The target is an ACB domain-containing protein from Mucorales.

Target sequence: MSAIPSHVSERYINSRYNKALNIVQHLSASSSVQPTKEEKLELYALYKQVSHGNVNTPRPGMFDLVGKAKWDAWKNQESMAAIEAKYRYVDLLLRVASEVSVIKGFFD

Starting minibinder: PLSPEESARLLRRYLAMIVPLIERILLRPGPDPSEEEAEEEEELLRLISIFARKAAEAAGEPPNPSAFFFQ

Backbone model:
Amino acid sequence: MSAIPSHVSERYINSRYNKALNIVQHLSASSSVQPTKEEKLELYALYKQVSHGNVNTPRPGMFDLVGKAKWDAWKNQESMAAIEAKYRYVDLLLRVASEVSVIKGFFD
Amino acid sequence: PLSPEESARLLRRYLAMIVPLIERILLRPGPDPSEEEAEEEEELLRLISIFARKAAEAAGEPPNPSAFFFQ
Repeated sequence: MSAIPSHVSERYINSRYNKALNIVQHLSASSSVQPTKEEKLELYALYKQVSHGNVNTPRPGMFDLVGKAKWDAWKNQESMAAIEAKYRYVDLLLRVASEVSVIKGFFD
Repeated sequence: PLSPEESARLLRRYLAMIVPLIERILLRPGPDPSEEEAEEEEELLRLISIFARKAAEAAGEPPNPSAFFFQ
């Protein structure tokens, strides 16, 4: 099922995705500004689906727990169209940002 | 040196400054920004980087930015 509203063009989706990548790059200057592990895996997986398509590497071995988690997350996006993955990436980043805002208000 | 309570307060303050910047960049209407809008976006990205660094400092983290998980 596509999450993309019918009034949203591919040009908007592509533009927002590129901006989202820039934002994440600037945020990675700080380890204290991090989504949850699950959110990071989903962002990674959507990025890989956009950039490399369906998972195309063998699943890492037993000793590489982080690598297995990343591979499994990427595999979970299999068959998702790149434009859909771009939209979900931006949507997830906005939801993560909104969660930080709510938490801030709670702790004030 | 800051107390743990003061560090947490500063961390939350800098994170709160970052969120509106993210939203302003991502929720801007239209895919074709004017020159003024493009210049503003660059400044917003610069501010995000500054506030992220200040948040790390408030949390007592070393100034050694780790690669994000997908690098």

All structures here were predicted, and every binding outcome was computed from them rather than measured.

The first mutant, F51Y, added a hydroxyl to Phe51, a residue in the binder's second helix with no steady target contact. Predicted binding was essentially unchanged, and the starting design remained the baseline. Tyr51 made no steady contact either, which probably explains why the extra polar group mattered so little.

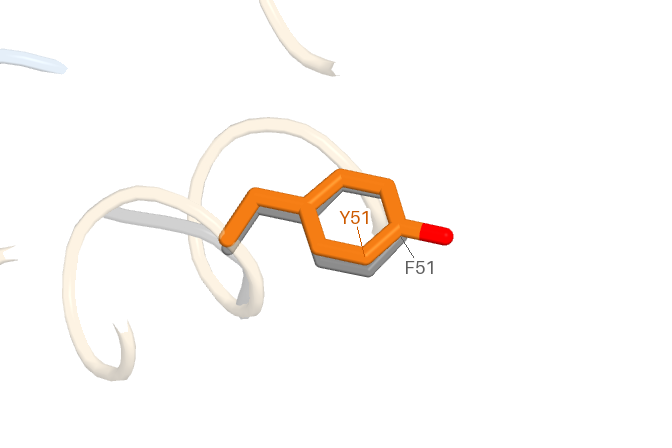
F51Y, with the old side chain in gray and the new one in orange; target residues, blue in these close-ups, are too distant to appear here. In every panel, a dashed line is a polar contact in that particular model; some don't hold up in repeat predictions, and the text doesn't count them.

P31H replaced a proline in the loop after the binder's first helix, where it rested against the target's Arg11. The mutant was expected to be a weaker binder. The pose shifted, and His31 only grazed the target's Tyr12. Proline restricts the backbone, so it may have held this loop in a shape that suited the target.

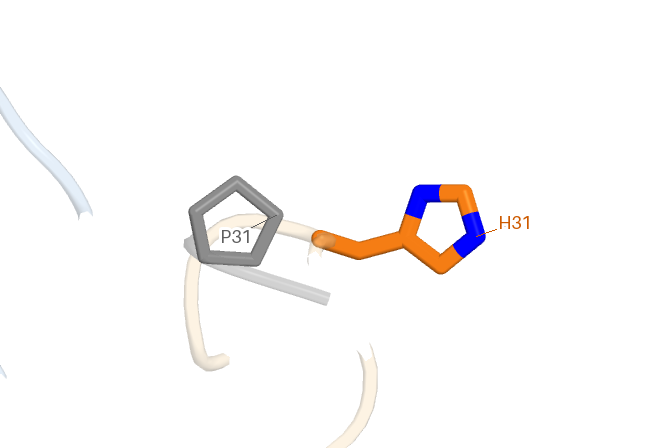
P31H, with the old binder laid onto the new pose and no target residue near enough to draw.

In the second helix, E41L removed a glutamate that lay against the target's Lys19 and formed a salt bridge with it. Predicted binding was sharply reduced. The mutant could not be placed reliably on the target, leaving its contacts unknown. Leucine can pack against a lysine's carbon chain but cannot balance its charge, a plausible cause of the loss.

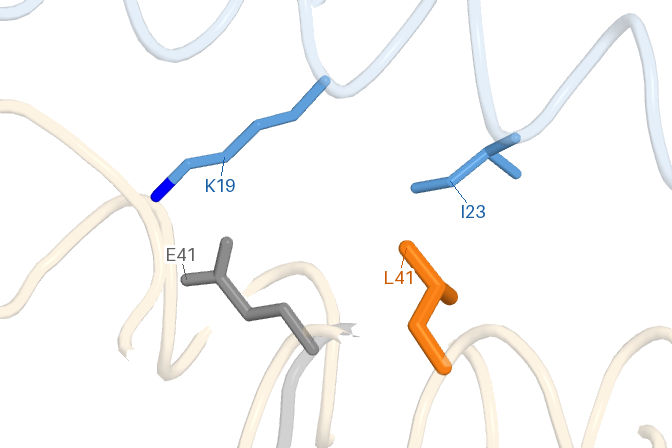
E41L laid onto the baseline pose, beside the target's Lys19 and Ile23.

L45F enlarged a binder leucine that sat against the target's Asn22, Ile23 and His26. This substitution was predicted to be harmful. Phe45 touched the same residues, but nearby contacts rearranged: the binder's Leu44 reached target Ile23, while its Ile25 lost that partner and its Ser49 left target His26. The ring may have been too bulky to preserve the original fit.

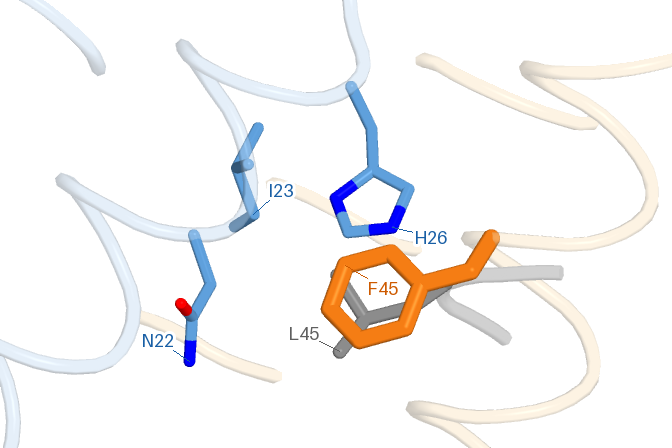
L45F with the target's Asn22, Ile23 and His26.

Next came E23W, at a glutamate in the binder's first helix that only brushed the target's Leu94. It was predicted to be highly damaging, and no dependable pose emerged. Such a light contact does not explain so large an effect, though there may have been too little room for tryptophan.

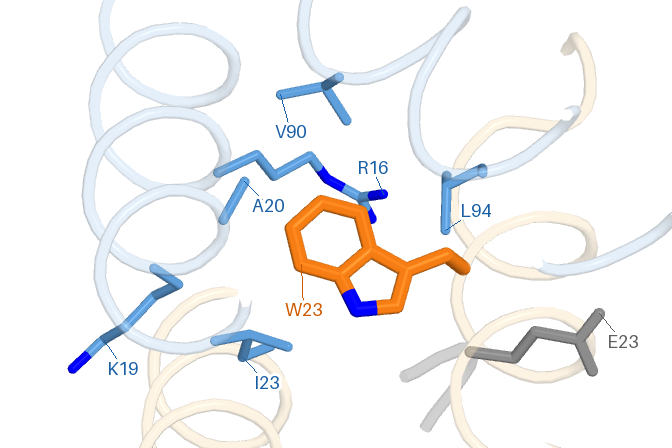
E23W among target residues including Arg16, Val90 and Leu94.

I22M swapped a branched side chain for a flexible one where the binder's first helix met the target's Ile23 and Ala97. The change was predicted to be tolerated, with no clear gain, and was not kept. Met22 retained both partners and reached the target's Leu93, suggesting that this nonpolar patch accepts either shape. The salt bridge from binder Glu41 to target Lys19 disappeared, so that bridge alone may not account for Glu41's importance.

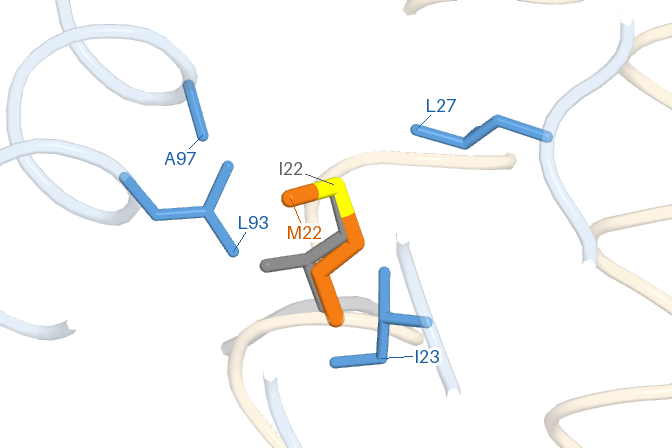
I22M with the target's Ile23, Leu27, Leu93 and Ala97.

I18H+L45D made two hydrophobic binder positions polar. Ile18 had lightly touched the target's Leu27 and Val33, while Leu45 had packed against its Asn22, Ile23 and His26. The mutant was expected to be a much weaker binder and had no reliable pose. Putting a short, charged aspartate against target Ile23 was probably costly, although the histidine could also have contributed.

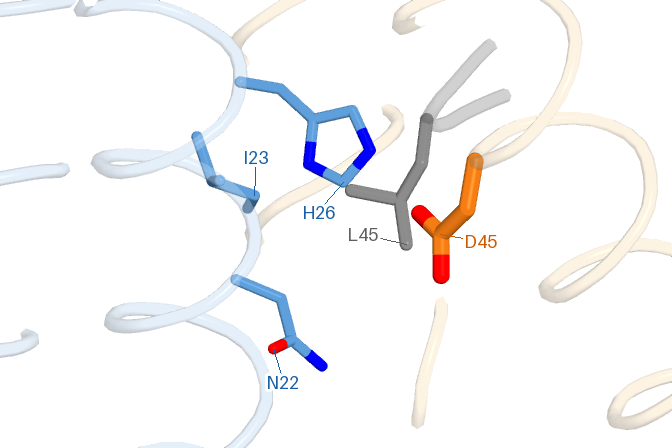
L45D laid onto the baseline pose, near the target's Asn22, Ile23 and His26.

L27M+S49A altered the binder's Leu27, which contacted target Leu94, and its Ser49, which contacted target His26. Together they reduced predicted binding. Met27 and Ala49 kept those same partners, so the contacts neither explain the decline nor show which substitution caused it.

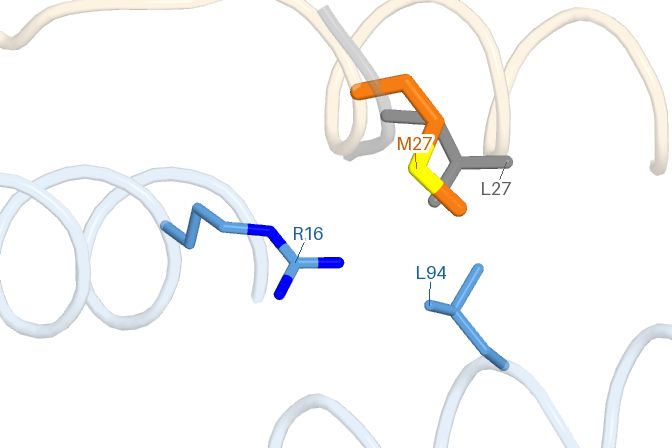
L27M with the target's Arg16 and Leu94.

Toward the binder's C-terminus, P65F+A67F introduced two aromatic rings. Pro65, in a loop, had leaned on the target's Ala29, while Ala67, in the third helix, had no steady partner. The pair was predicted to be harmful. Phe65 merely skimmed the target's Ser28 and Gln34, Phe67 found no lasting contact, and the binder's Phe68 lost target Gln34 and Pro35. The added bulk apparently offered little useful packing.

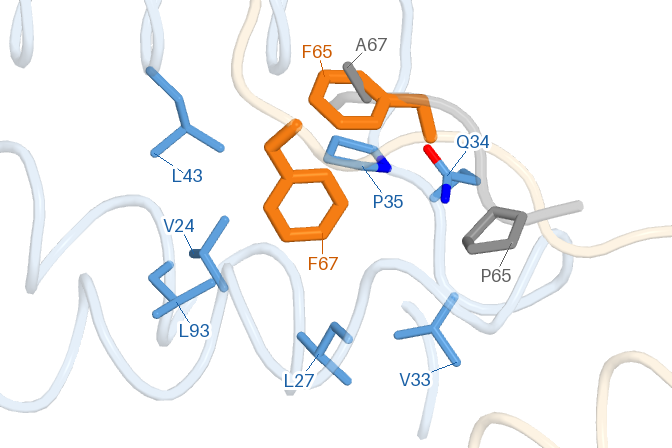
P65F+A67F, with the old binder laid onto the new pose, near target residues including Val24, Gln34 and Pro35.

L27S+E41Q put serine in place of the binder leucine touching target Leu94, and glutamine in place of the glutamate paired with target Lys19. Predicted binding was greatly reduced, with no trustworthy pose to inspect. Glutamine keeps roughly the shape of glutamate without its charge, so the result fits the idea, raised by E41L, that an acid matters here. The lost leucine could equally be responsible.

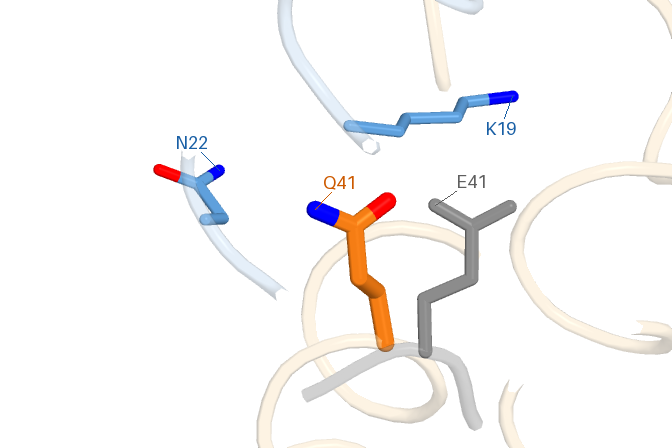
E41Q beside the target's Lys19 and Asn22.

P31F returned to the binder's loop proline that lay against target Arg11. This mutant was expected to be a far weaker binder, and its placement on the target was uncertain. Both histidine and phenylalanine had now fared worse than proline, suggesting that the position needs a compact residue, a constrained backbone, or both.

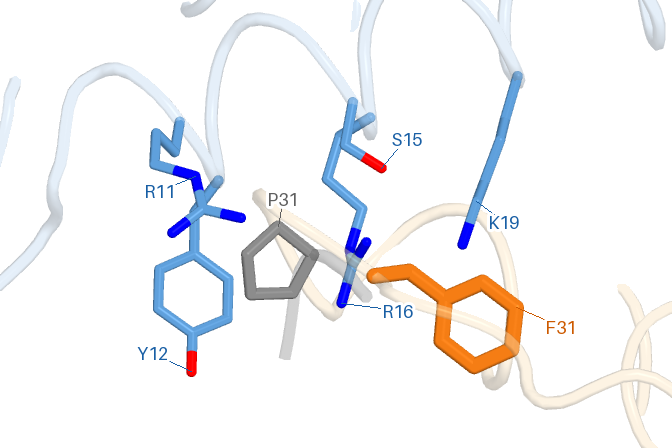
P31F laid onto the baseline pose, with target residues including Arg11, Tyr12 and Ser15.

A38E added a negative charge to the binder's second helix, at an alanine with no steady target contact. It was predicted to be harmless but offered no advantage, so the baseline stayed the same. Glu38 found no stable partner, and a charge probably adds little without one.

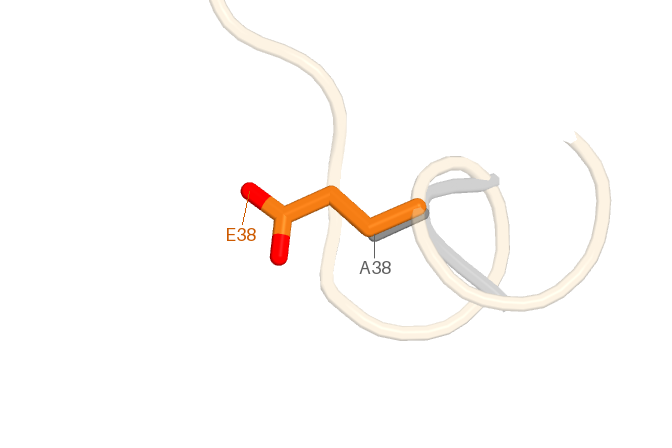
A38E, with no target residue close enough to be drawn.

L11V+R28L shortened a leucine in the binder's first helix that grazed target Ser32, and removed a loop arginine whose positive charge sat near that of target Lys19. The combination was predicted to be damaging. Val11 and Leu28 made only glancing contact with those respective residues. Although the like-charge pairing was gone, the binder's Ile22, Leu26 and Leu27 lost their packing against target Ala97, Lys19 and Leu94, respectively, which may have outweighed any electrostatic relief.

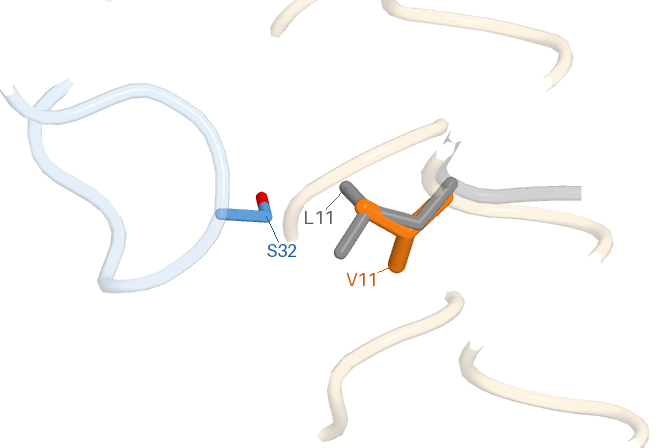
L11V beside the target's Ser32.

L27G+A56Q stripped away the binder side chain touching target Leu94 and lengthened a second-helix alanine that rested on target Ser30. Predicted binding was reduced by a wide margin. Gln56 kept the Ser30 contact and hydrogen-bonded to the backbone of target Ala29, but Gly27 lost Leu94 and only brushed target Arg16. Glycine both removes packing and tends to destabilize helices, making it the likelier culprit, though it was not tested alone.

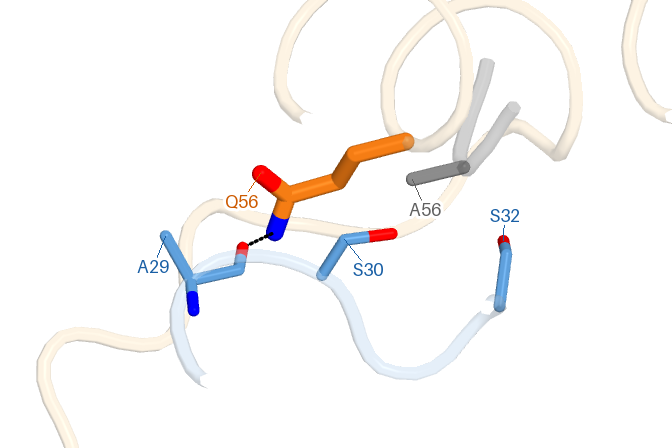
A56Q with the target's Ala29, Ser30 and Ser32.

I48F placed an aromatic ring in the binder's second helix, where isoleucine had packed against the target's Leu27. The substitution was predicted to be very harmful, and the model gave no convincing pose. As with L45F one turn away, this face of the helix seemed to fit aliphatic side chains better than a broad, rigid ring.

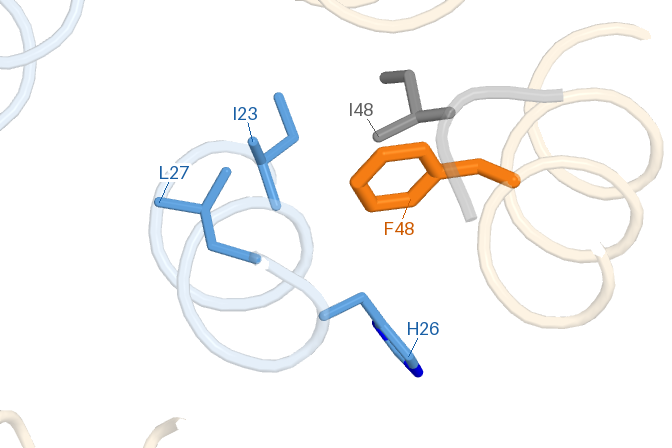
I48F with the target's Ile23, His26 and Leu27.

D32Q neutralized a binder loop aspartate that formed a salt bridge with the target's Arg11. The result was expected to be a weaker binder. Gln32 had no steady target contact, and the binder's Ile22 and Phe68 also lost some packing. The charge pair probably helped tether this loop to the target.

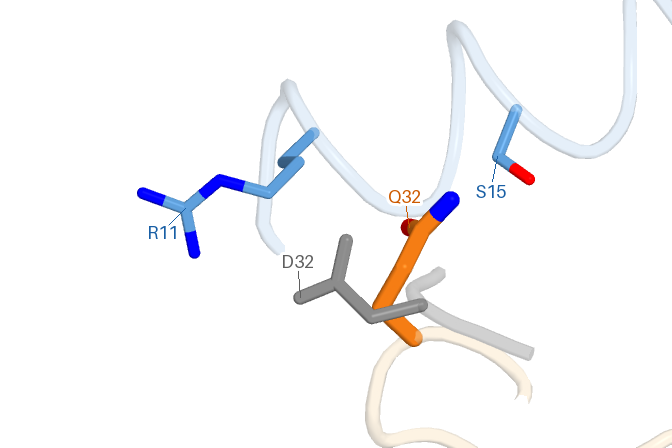
D32Q near the target's Arg11 and Ser15.

I25W enlarged an isoleucine in the binder's first helix that lay against the target's Lys19 and Ile23. Predicted binding was severely reduced. No pose was reliable enough to read contacts from, but tryptophan may have been too large to fit between the binder and target helices.

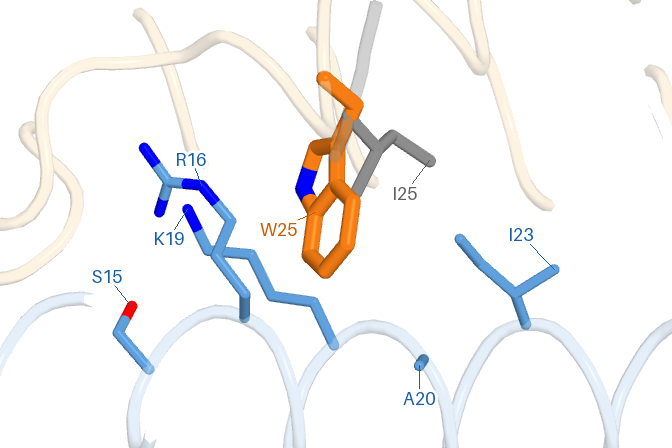
I25W laid onto the baseline pose, among target residues including Arg16, Lys19 and Ile23.

A56S+P65D, also made on the starting design, put polar residues where binder Ala56 had touched target Ser30 and binder Pro65 had touched target Ala29. The pair was predicted to be advantageous and became the new baseline. Ser56 hydrogen-bonded to the target's Ser30 and the backbone of its Ser31, while Asp65 lightly touched its Ser28. The binder's Phe68 traded target Val24, Gln34 and Pro35 for Leu41 and a backbone hydrogen bond with Lys70, and binder Leu15 reached target Val100. A small hydroxyl plausibly suits the target's serine-rich loop, and removing proline may have let the binder's tail resettle, but neither substitution can be credited alone.

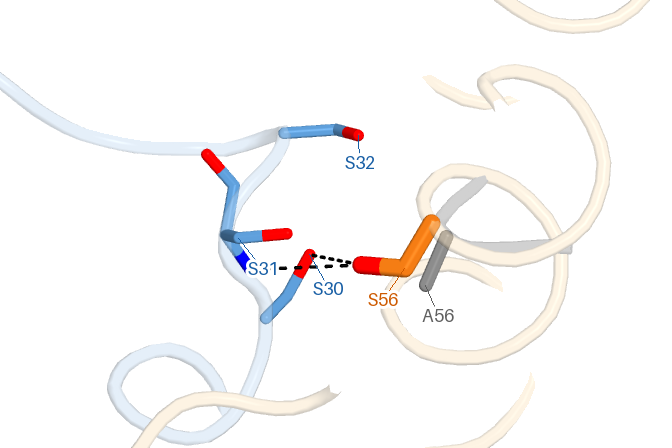
A56S with the target's Ser30, Ser31 and Ser32.

On that baseline, P33E replaced a binder loop proline that had no steady target contact. Predicted binding was improved, and the substitution was kept. Glu33 had no steady partner either, so the benefit seems indirect. The binder's Glu23 and Leu26 gained packing against target Leu94 and Val90, respectively, and its Arg28 formed a backbone hydrogen bond with target Tyr12 and no longer sat close to target Lys19. In exchange, binder Ile25 lost target Ile23, and binder Pro31 lost a backbone hydrogen bond with target Ser15. A freer loop, or extra negative charge near a basic stretch of the target, may have favored this arrangement.

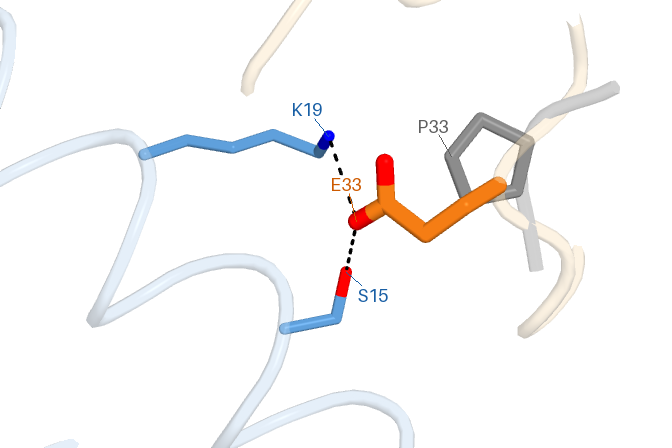
P33E with the target's Ser15 and Lys19.

The best design overall carried A56S+P65D+P33E. Its interface was confidently predicted, and it was expected to be a much stronger binder than the starting design.

Final sequence: PLSPEESARLLRRYLAMIVPLIERILLRPGPDESEEEAEEEEELLRLISIFARKASEAAGEPPNDSAFFFQ

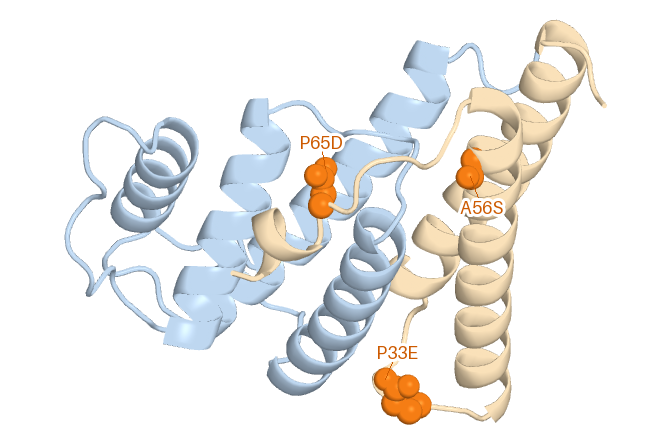
The whole final complex, with the target in pale blue, the binder in pale orange and the side chains that differ from the start as orange spheres.

Against this target, the predictions favor a core of medium-sized aliphatic side chains. The binder's Leu15, Val19, Ile22, Ile25, Leu26 and Leu27 covered a surface including target Lys19, Ile23, Leu94, Ala97 and Val100, while its Leu44, Leu45 and Ile48 met target Ile23, His26 and Leu27. Methionine was tolerated at binder position 22, but aromatic residues at 23, 25, 45 and 48 were disfavored. So was every mutant that replaced binder Leu27, although each carried a second substitution.

Beside that core, the predictions favor acids facing the target's basic residues. In the final model, binder Asp32, Glu37 and Glu41 paired with target Arg11, Arg16 and Lys19, respectively, and neutralizing Asp32 or Glu41 is best avoided. Loop prolines need individual judgment: the binder's Pro31 was worth keeping, whereas glutamate was preferred at 33.

Near the target's serine-rich loop, the predictions favor serine at binder position 56 together with aspartate at 65, and disfavor paired phenylalanines at 65 and 67. Ser56's hydrogen bonds did not persist in the final model, but Asp65 formed a salt bridge with target Lys40 and a backbone hydrogen bond with target Ser28. The aromatic packing at this end came from the binder's existing Phe51, against target Ser32 and Val33, and its Phe68, Phe69 and Phe70, spread over target residues including Val24, Lys40, Leu43 and Tyr47.